The target is a DUF3227 domain-containing protein from a Candidatus Bathyarchaeota archaeon: MKEEFEAIFEEAVDKGLSIIGSVSKEVILHFMSENYGVKKGSMGSDPSRIHEALMGILGDGARFAEKCILSALCELTGLEPITVKDKGFVEAIREIRRIYEEKRSRSPGI

The starting binder is a nanobody, numbered sequentially along its chain: EVQLVESGGGVVQPGGSLRLSCVASRITVRLNLMAWYRQTPGNQRDWLATINTGGSTNYADSVKGRFTVSRDNAKNTVYLQMNSLRPEDTALYYCRDIKGDYWGQGTLVTVSS

Here is the predicted structure of the unmutated complex.
């Protein structure tokens, strides 16, 4: 179940960064890979590293990018944004993951 | 209403191959995170693979290197190519649109020794 959520989170990163612009997304992803070791196929395993990378690449713009990523993640997991309203990026992802994985482990018809 | 229809399941010997198909309607597979799962009796549906909107793929460790997810956007279809099949791959295989939480009916794969 951790692998599933990590794949969903990687999609959320892609969707969230696309809000900034498709060209800017590719530049950001390039520097995340080259300078922070955050690569497609494995980036979902380390939200702290993604936070660090976004801060380093975007500075003050990182906050907006993170909001876009969290919004996309809530959409993908069927959660309302209020769920993580007052949480930092890493804490928000941890909470969304906990709720999602609990839902996935329950029998149908919760 | 979204509809996902899996096909391509069957009986195969260990070491064999099968290709599963998932034909979607009322959603566009290119624009959604699509995934494959499998289920054995008494267990949860286990995640196997995803293909995302950008075409990037991810795999569970148990199938990495043996299974490949792909899609044909013109046919609105997602595929699961399964190679080097083992008896423990015997399961009901499902396609899912993750965001919408839509599941297909499943297609049965039996790997008999």
């Amino acid at each position: 179940m951790k692998e599933e959520f990590e794949a969903i989170f990687e999609e959320a990163v892609d969707k969230g960064l696309s809000i900034i612009g498709s060209v800017s997304k590719e530049v950001i992803l390039h520097f995340m890979s080259e300078n922070y070791g955050v690569k497609k196929g494995s980036m979902g395993s380390d939200p702290s590293r993604i936070h660090e990378a976004l801060m380093g690449i975007l500075g003050d713009g990182a906050r907006f990018a993170e909001k876009c990523i969290l919004s996309a993640l809530c959409e993908l997991t069927g959660l309302e944004p209020i769920t993580v309203k007052d949480k930092g990026f890493v804490e928000a992802i941890r909470e969304i993951r906990r709720i999602y994985e609990e839902k996935r482990s329950r029998s149908p018809g919760i | 209403e979204v509809q996902l229809v899996e096909s391509g399941g069957g009986v195969v010997q260990p070491g064999g191959s099968l290709r599963l198909s998932c034909v979607a309607s009322r959603i566009t597979v290119r624009l959604n995170l699509m995934a494959w799962y499998r289920q054995t009796p008494g267990n949860q549906r286990d995640w196997l693979a995803t293909i995302n909107t950008g075409g990037s793929t991810n795999y569970a460790d148990s199938v990495k290197g043996r299974f490949t997810v792909s899609r044909d956007n013109a046919k609105n279809t997602v595929y699961l190519q399964m190679n080097s099949l083992r008896p423990e791959d015997t399961a009901l295989y499902y396609c899912r649109d993750i965001k919408g939480d839509y599941w297909g009916q499943g297609t049965l794969v039996t790997v008999s020794s």

The site is mostly helical. It combines an acidic stretch around target E4 and E11, nonpolar A7, I8 and L76, and a patch around Y100 and R104. Binder L33 and I98 rest on I8, while binder Y37 and R96 hold E4.

All structures and outcomes here are computed, and none is measured. Each step makes substitutions in the template, the best design so far.

## Step 1: positions 96 and 98

If I introduce R96F/I98W, does predicted binding go down?

Prediction: Yes, sharply.

In the template's CDR3, R96 forms a salt bridge with target E4 and a hydrogen bond to target Y100, while I98 packs against target I8. Phenylalanine cannot replace those polar bonds, and tryptophan may crowd I8. The variant has no reliable pose, and either substitution could be responsible.

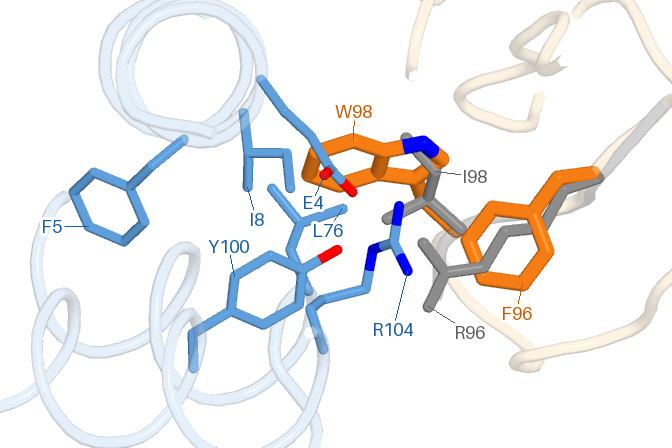
R96F/I98W overlaid on the template's pose near target E4, I8 and Y100, with old side chains gray, new ones orange and target residues blue. Dashes in these pictures mark polar contacts in a single prediction; the text follows the consensus of the predictions, so the two can differ.

## Step 2: position 101

What is your verdict on D101W: a help, a hindrance, or neither?

Prediction: Neither, really, so the template stays.

D101 in CDR3 has no consistent partner, whereas tryptophan lies against target Y100, K103 and R104. The pose shifts, however, and binder T53 and D61 lose hydrogen bonds to target E11 and E3. The gains and losses may cancel.

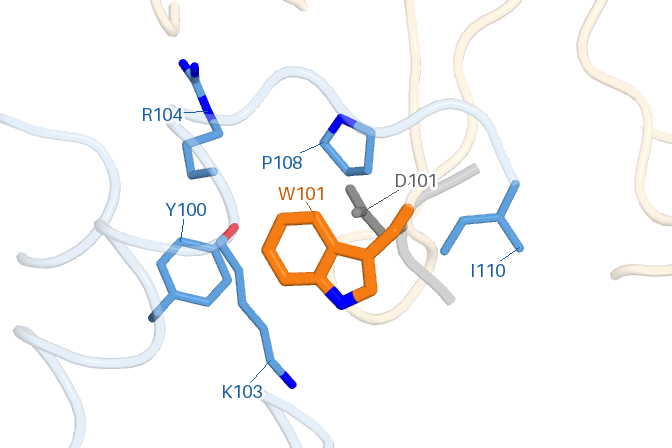
D101W by target Y100, K103 and R104, with the old binder overlaid on the new pose.

## Step 3: positions 52 and 58

Judge the N52D/N58W variant: does modelled binding drop?

Prediction: Yes, it drops a long way.

In CDR2, N52 touches target E11 and N58 touches target A7. Aspartate would put a negative charge beside E11, a plausible source of repulsion. With no dependable pose, we cannot separate that from the tryptophan's effect.

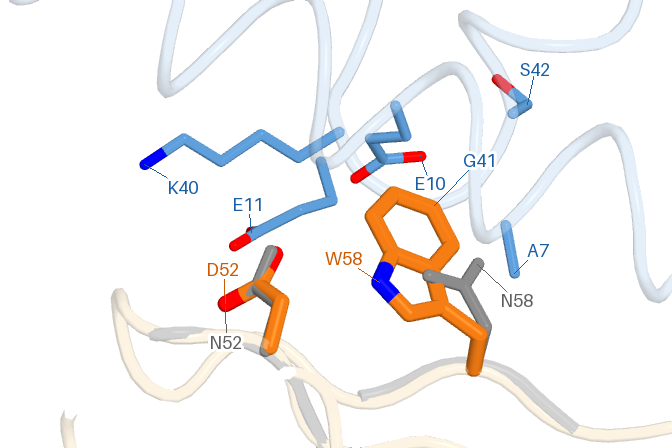
N52D/N58W overlaid on the template's pose near target A7, E10 and E11.

## Step 4: positions 50 and 99

What is the expected outcome of T50R/K99R?

Prediction: Probably much weaker binding.

T50 in CDR2 only grazes target A7, and K99 in CDR3 forms a salt bridge with target E75. K99R keeps the charge, while T50R may demand more room than is available. That is conjecture, since the variant finds no convincing pose.

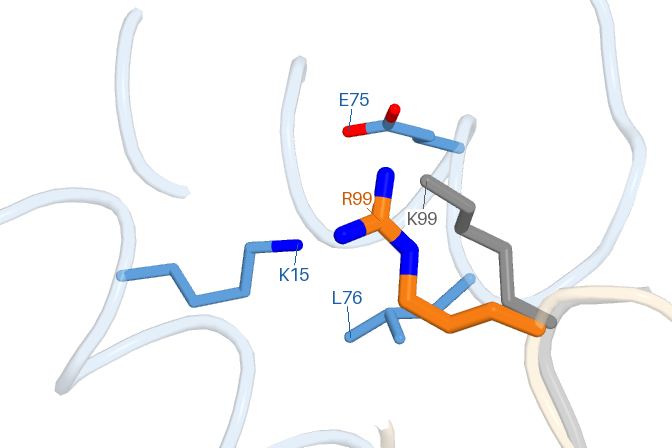
K99R overlaid on the template's pose near target K15, E75 and L76.

## Step 5: positions 96 and 98 again

Is R96H/I98V predicted to bind worse than the template?

Prediction: Yes, far worse.

Histidine is shorter than arginine and mostly uncharged, so it probably cannot keep the bridge to target E4. Valine offers target I8 less surface. Smaller residues, like the aromatic pair before them, leave the pose uncertain.

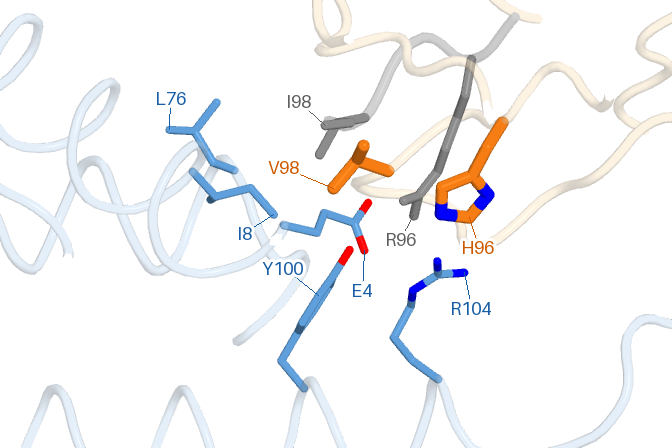
R96H/I98V near target E4, I8 and Y100.

## Step 6: positions 58 and 99

Does N58K/K99H make this a weaker binder?

Prediction: No, binding is about unchanged, and we keep the template.

K58 retains the contact with target A7 and adds a salt bridge to target E10. H99 still touches target E75 but gives up that salt bridge and the L76 contact, and binder T53 loses its bond to target E11. This looks like an even trade.

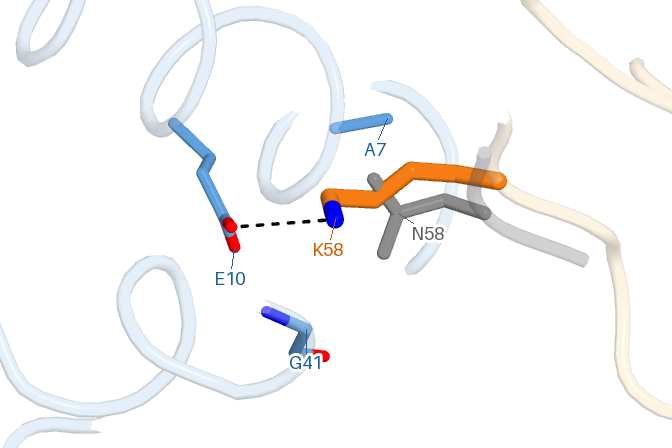
N58K beside target A7 and E10.

## Step 7: positions 52 and 101

So if I introduce N52S/D101W, does predicted binding go down?

Prediction: No, it goes up, and this becomes the template.

W101 again covers target Y100, K103 and R104, and S52 touches target E11 as the asparagine did. The pose shifts: binder I98 reaches target Y100, and binder D61 leaves the like-charged target E3 to bond with the M1 backbone. Since D101W alone is neutral, serine makes the difference in this pairing, perhaps because its small size lets the binder settle.

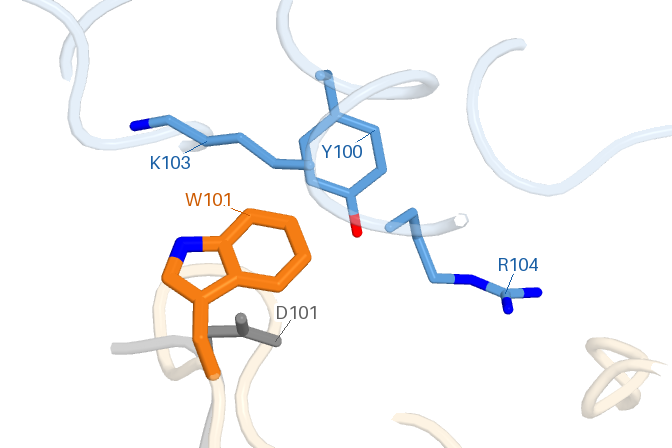
D101W against target Y100, K103 and R104, with the old binder overlaid on the new pose.

## Step 8: positions 58 and 98

Would you call N58G/I98L a help, a hindrance, or neither?

Prediction: A serious hindrance.

N58 now touches target M1 and A7 and hydrogen-bonds to E10, and glycine removes that side chain altogether. Leucine branches differently from isoleucine and may fit less well on target I8 and Y100. No trustworthy pose emerges to tell us which matters.

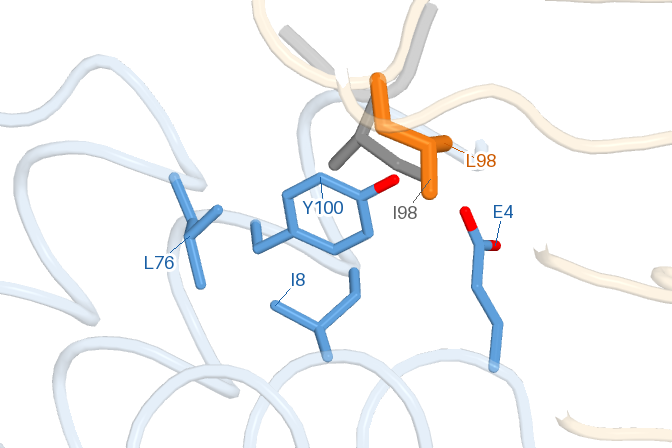
I98L overlaid on the template's pose near target I8 and Y100.

## Step 9: positions 52 and 59

Judge S52M/Y59I: does modelled binding drop?

Prediction: Yes, it drops.

Methionine reaches target A7 as well as E11, while I59 in CDR2 loses the tyrosine's faint touch on target M1. Elsewhere, binder R45 and D61 lose hydrogen bonds to target R104 and M1. Extra bulk at 52 may unseat the binder, though Y59I could contribute.

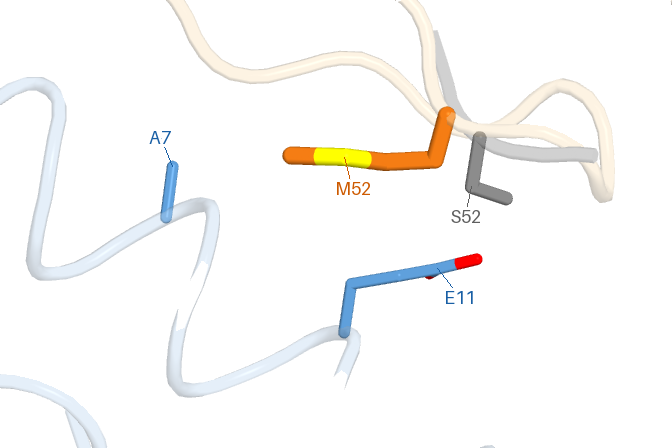
S52M beside target A7 and E11.

## Step 10: position 56

What outcome should we expect from S56R?

Prediction: Probably unchanged binding, so it is not adopted here.

S56 in CDR2 merely brushes target K40. Arginine forms salt bridges with target E11 and D14, a good match of charges. The contacts do not explain the lack of gain, although exposed salt bridges often barely repay the cost of displacing water.

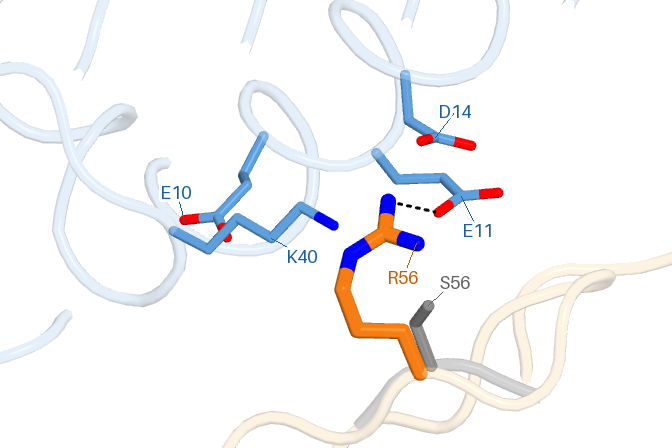
S56R near target E10, E11, D14 and K40.

## Step 11: position 58

Is the N58W variant predicted to bind worse than the template?

Prediction: No, it is far better, and it becomes the template.

Tryptophan keeps the asparagine's contacts with target M1 and A7 and its hydrogen bond to E10, while spreading across E10 and E11. Its broad ring probably suits the surface formed by a small alanine and the carbon stems of two glutamates. Binder Y59 also gains a backbone bond to target M1. The loss in step 3 therefore likely reflects N52D or the earlier template.

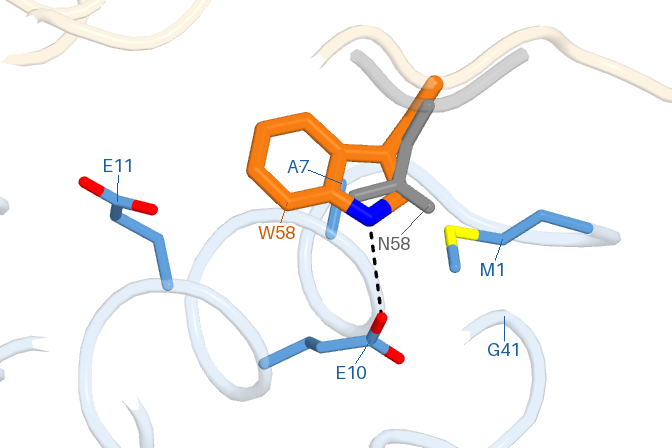
N58W against target M1, A7, E10 and E11.

## Step 12: positions 56 and 99

Does S56R/K99T make this a weaker binder?

Prediction: No, a stronger one, and both substitutions carry forward.

R56 again bridges target E11 and D14. K99 in this template lies along target L76, T77 and G78; the shorter threonine packs on L76 and hydrogen-bonds to its backbone. Binder N32 reaches L76 too, and binder W101 bonds to the target T77 backbone, although binder W58 loses its bond to target E10. S56R was neutral on the previous template, which points toward K99T, but no variant isolates it.

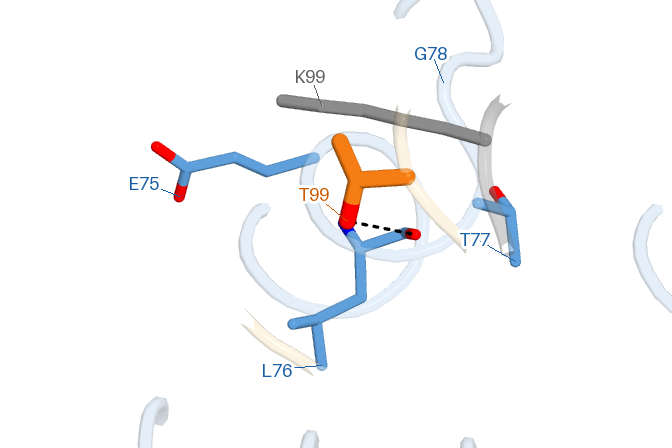
K99T beside target E75, L76, T77 and G78.

## Step 13: positions 58 and 96

If I now introduce W58I/R96E, does predicted binding go down?

Prediction: Yes, steeply.

Isoleucine lacks the ring that covers target A7, E10 and E11. Glutamate at 96 would face target E4 with the same charge, turning attraction into repulsion. Both are plausible costs, and no pose is well supported.

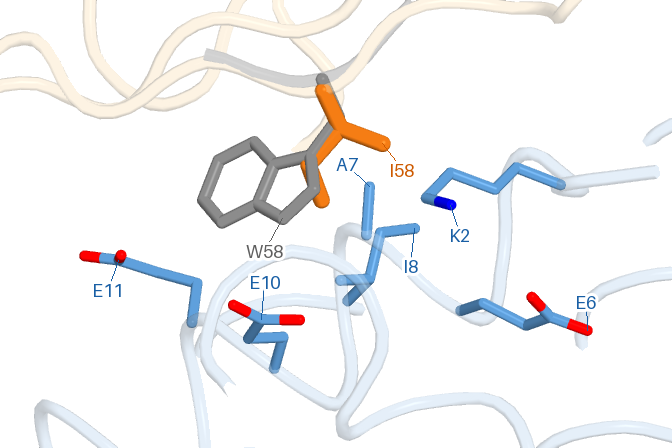
W58I overlaid on the template's pose near target A7, E10 and E11.

## Step 14: positions 56 and 59

Your verdict on R56Y/Y59D: help, hindrance, or neither?

Prediction: A major hindrance.

Y56 gives up the salt bridges to target E11 and D14 and only skims K40 and G41. D59 grazes target K2, where the tyrosine had no steady contact. Because gaining those bridges did little in step 10, their loss may not explain everything, and Y59D may share the blame.

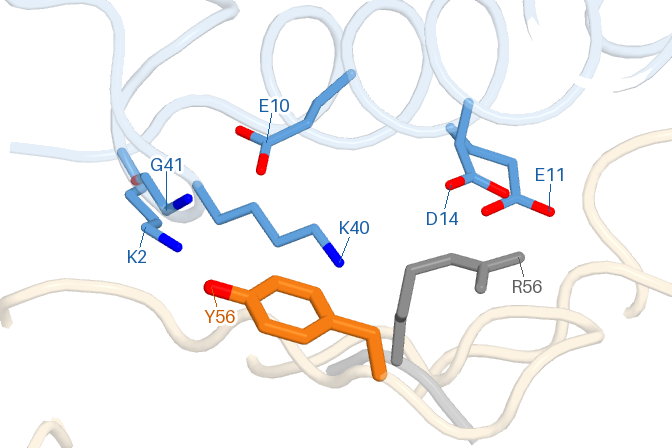
R56Y near target E11, D14, K40 and G41.

## Step 15: positions 33 and 56

Judge L33I/R56Y: does modelled binding drop?

Prediction: Yes, it falls far.

L33 in CDR1 nestles against target I8, E11 and L76, and isoleucine's branch near the backbone may disturb that fit. Tyrosine again removes the charge facing target E11 and D14. The pose is unresolved, so the two effects stay entangled.

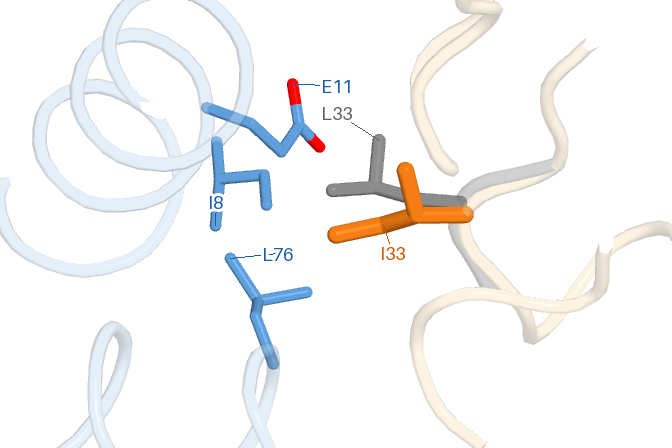
L33I overlaid on the template's pose near target I8, E11 and L76.

## Step 16: positions 58 and 96 again

What is the expected outcome of W58I/R96F?

Prediction: Probably greatly diminished binding.

Phenylalanine avoids the repulsion of step 13 but still cannot bond to target E4 or Y100, and I58 again offers less surface than tryptophan. The model settles on no credible pose. Every R96 replacement fares badly, though each comes with a second substitution.

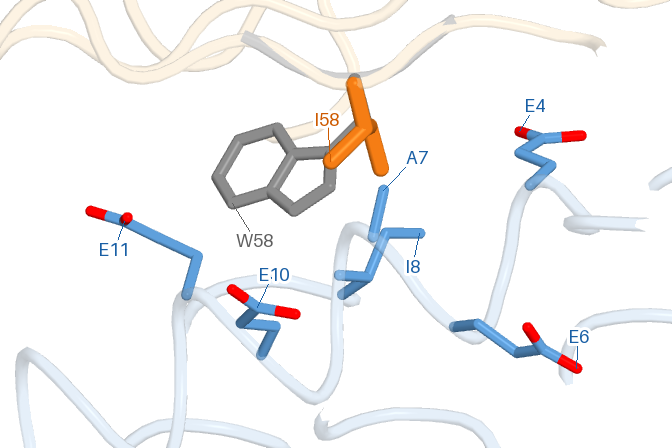
W58I overlaid on the template's pose near target A7, I8, E10 and E11.

## What this target wants

The best design is the template from step 12, N52S/S56R/N58W/K99T/D101W, predicted to bind far better than the start: EVQLVESGGGVVQPGGSLRLSCVASRITVRLNLMAWYRQTPGNQRDWLATISTGGRTWYADSVKGRFTVSRDNAKNTVYLQMNSLRPEDTALYYCRDITGWYWGQGTLVTVSS

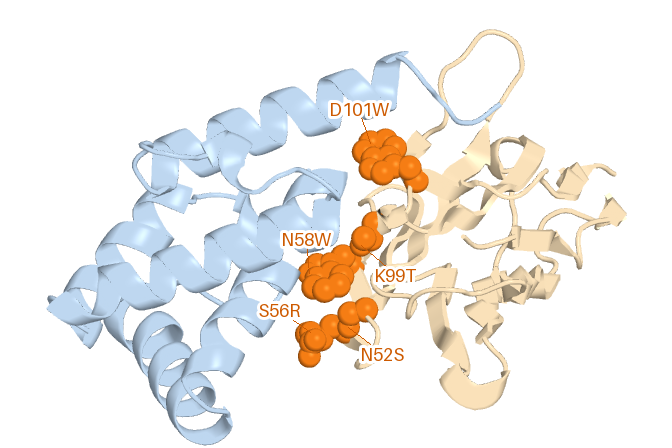
The final complex, with the target pale blue, the binder pale orange and the substituted side chains as orange spheres.

The predictions favor keeping the original core: binder R96 and Y37 holding target E4, and binder L33 and I98 on target I8. The clearest single gain is tryptophan at binder 58, over target A7, E10 and E11. Tryptophan at 101, against target Y100, K103 and R104, helps when paired with a small serine at 52. Arginine at 56 facing target E11 and D14 is favored together with threonine at 99 on target L76.

The predictions discourage acidic or bulky residues at binder 52, arginine at 50, glycine or isoleucine at 58, tyrosine at 56, and replacing L33, Y59, R96 or I98. All of these warnings come from paired substitutions, so each is less certain than the case for W58.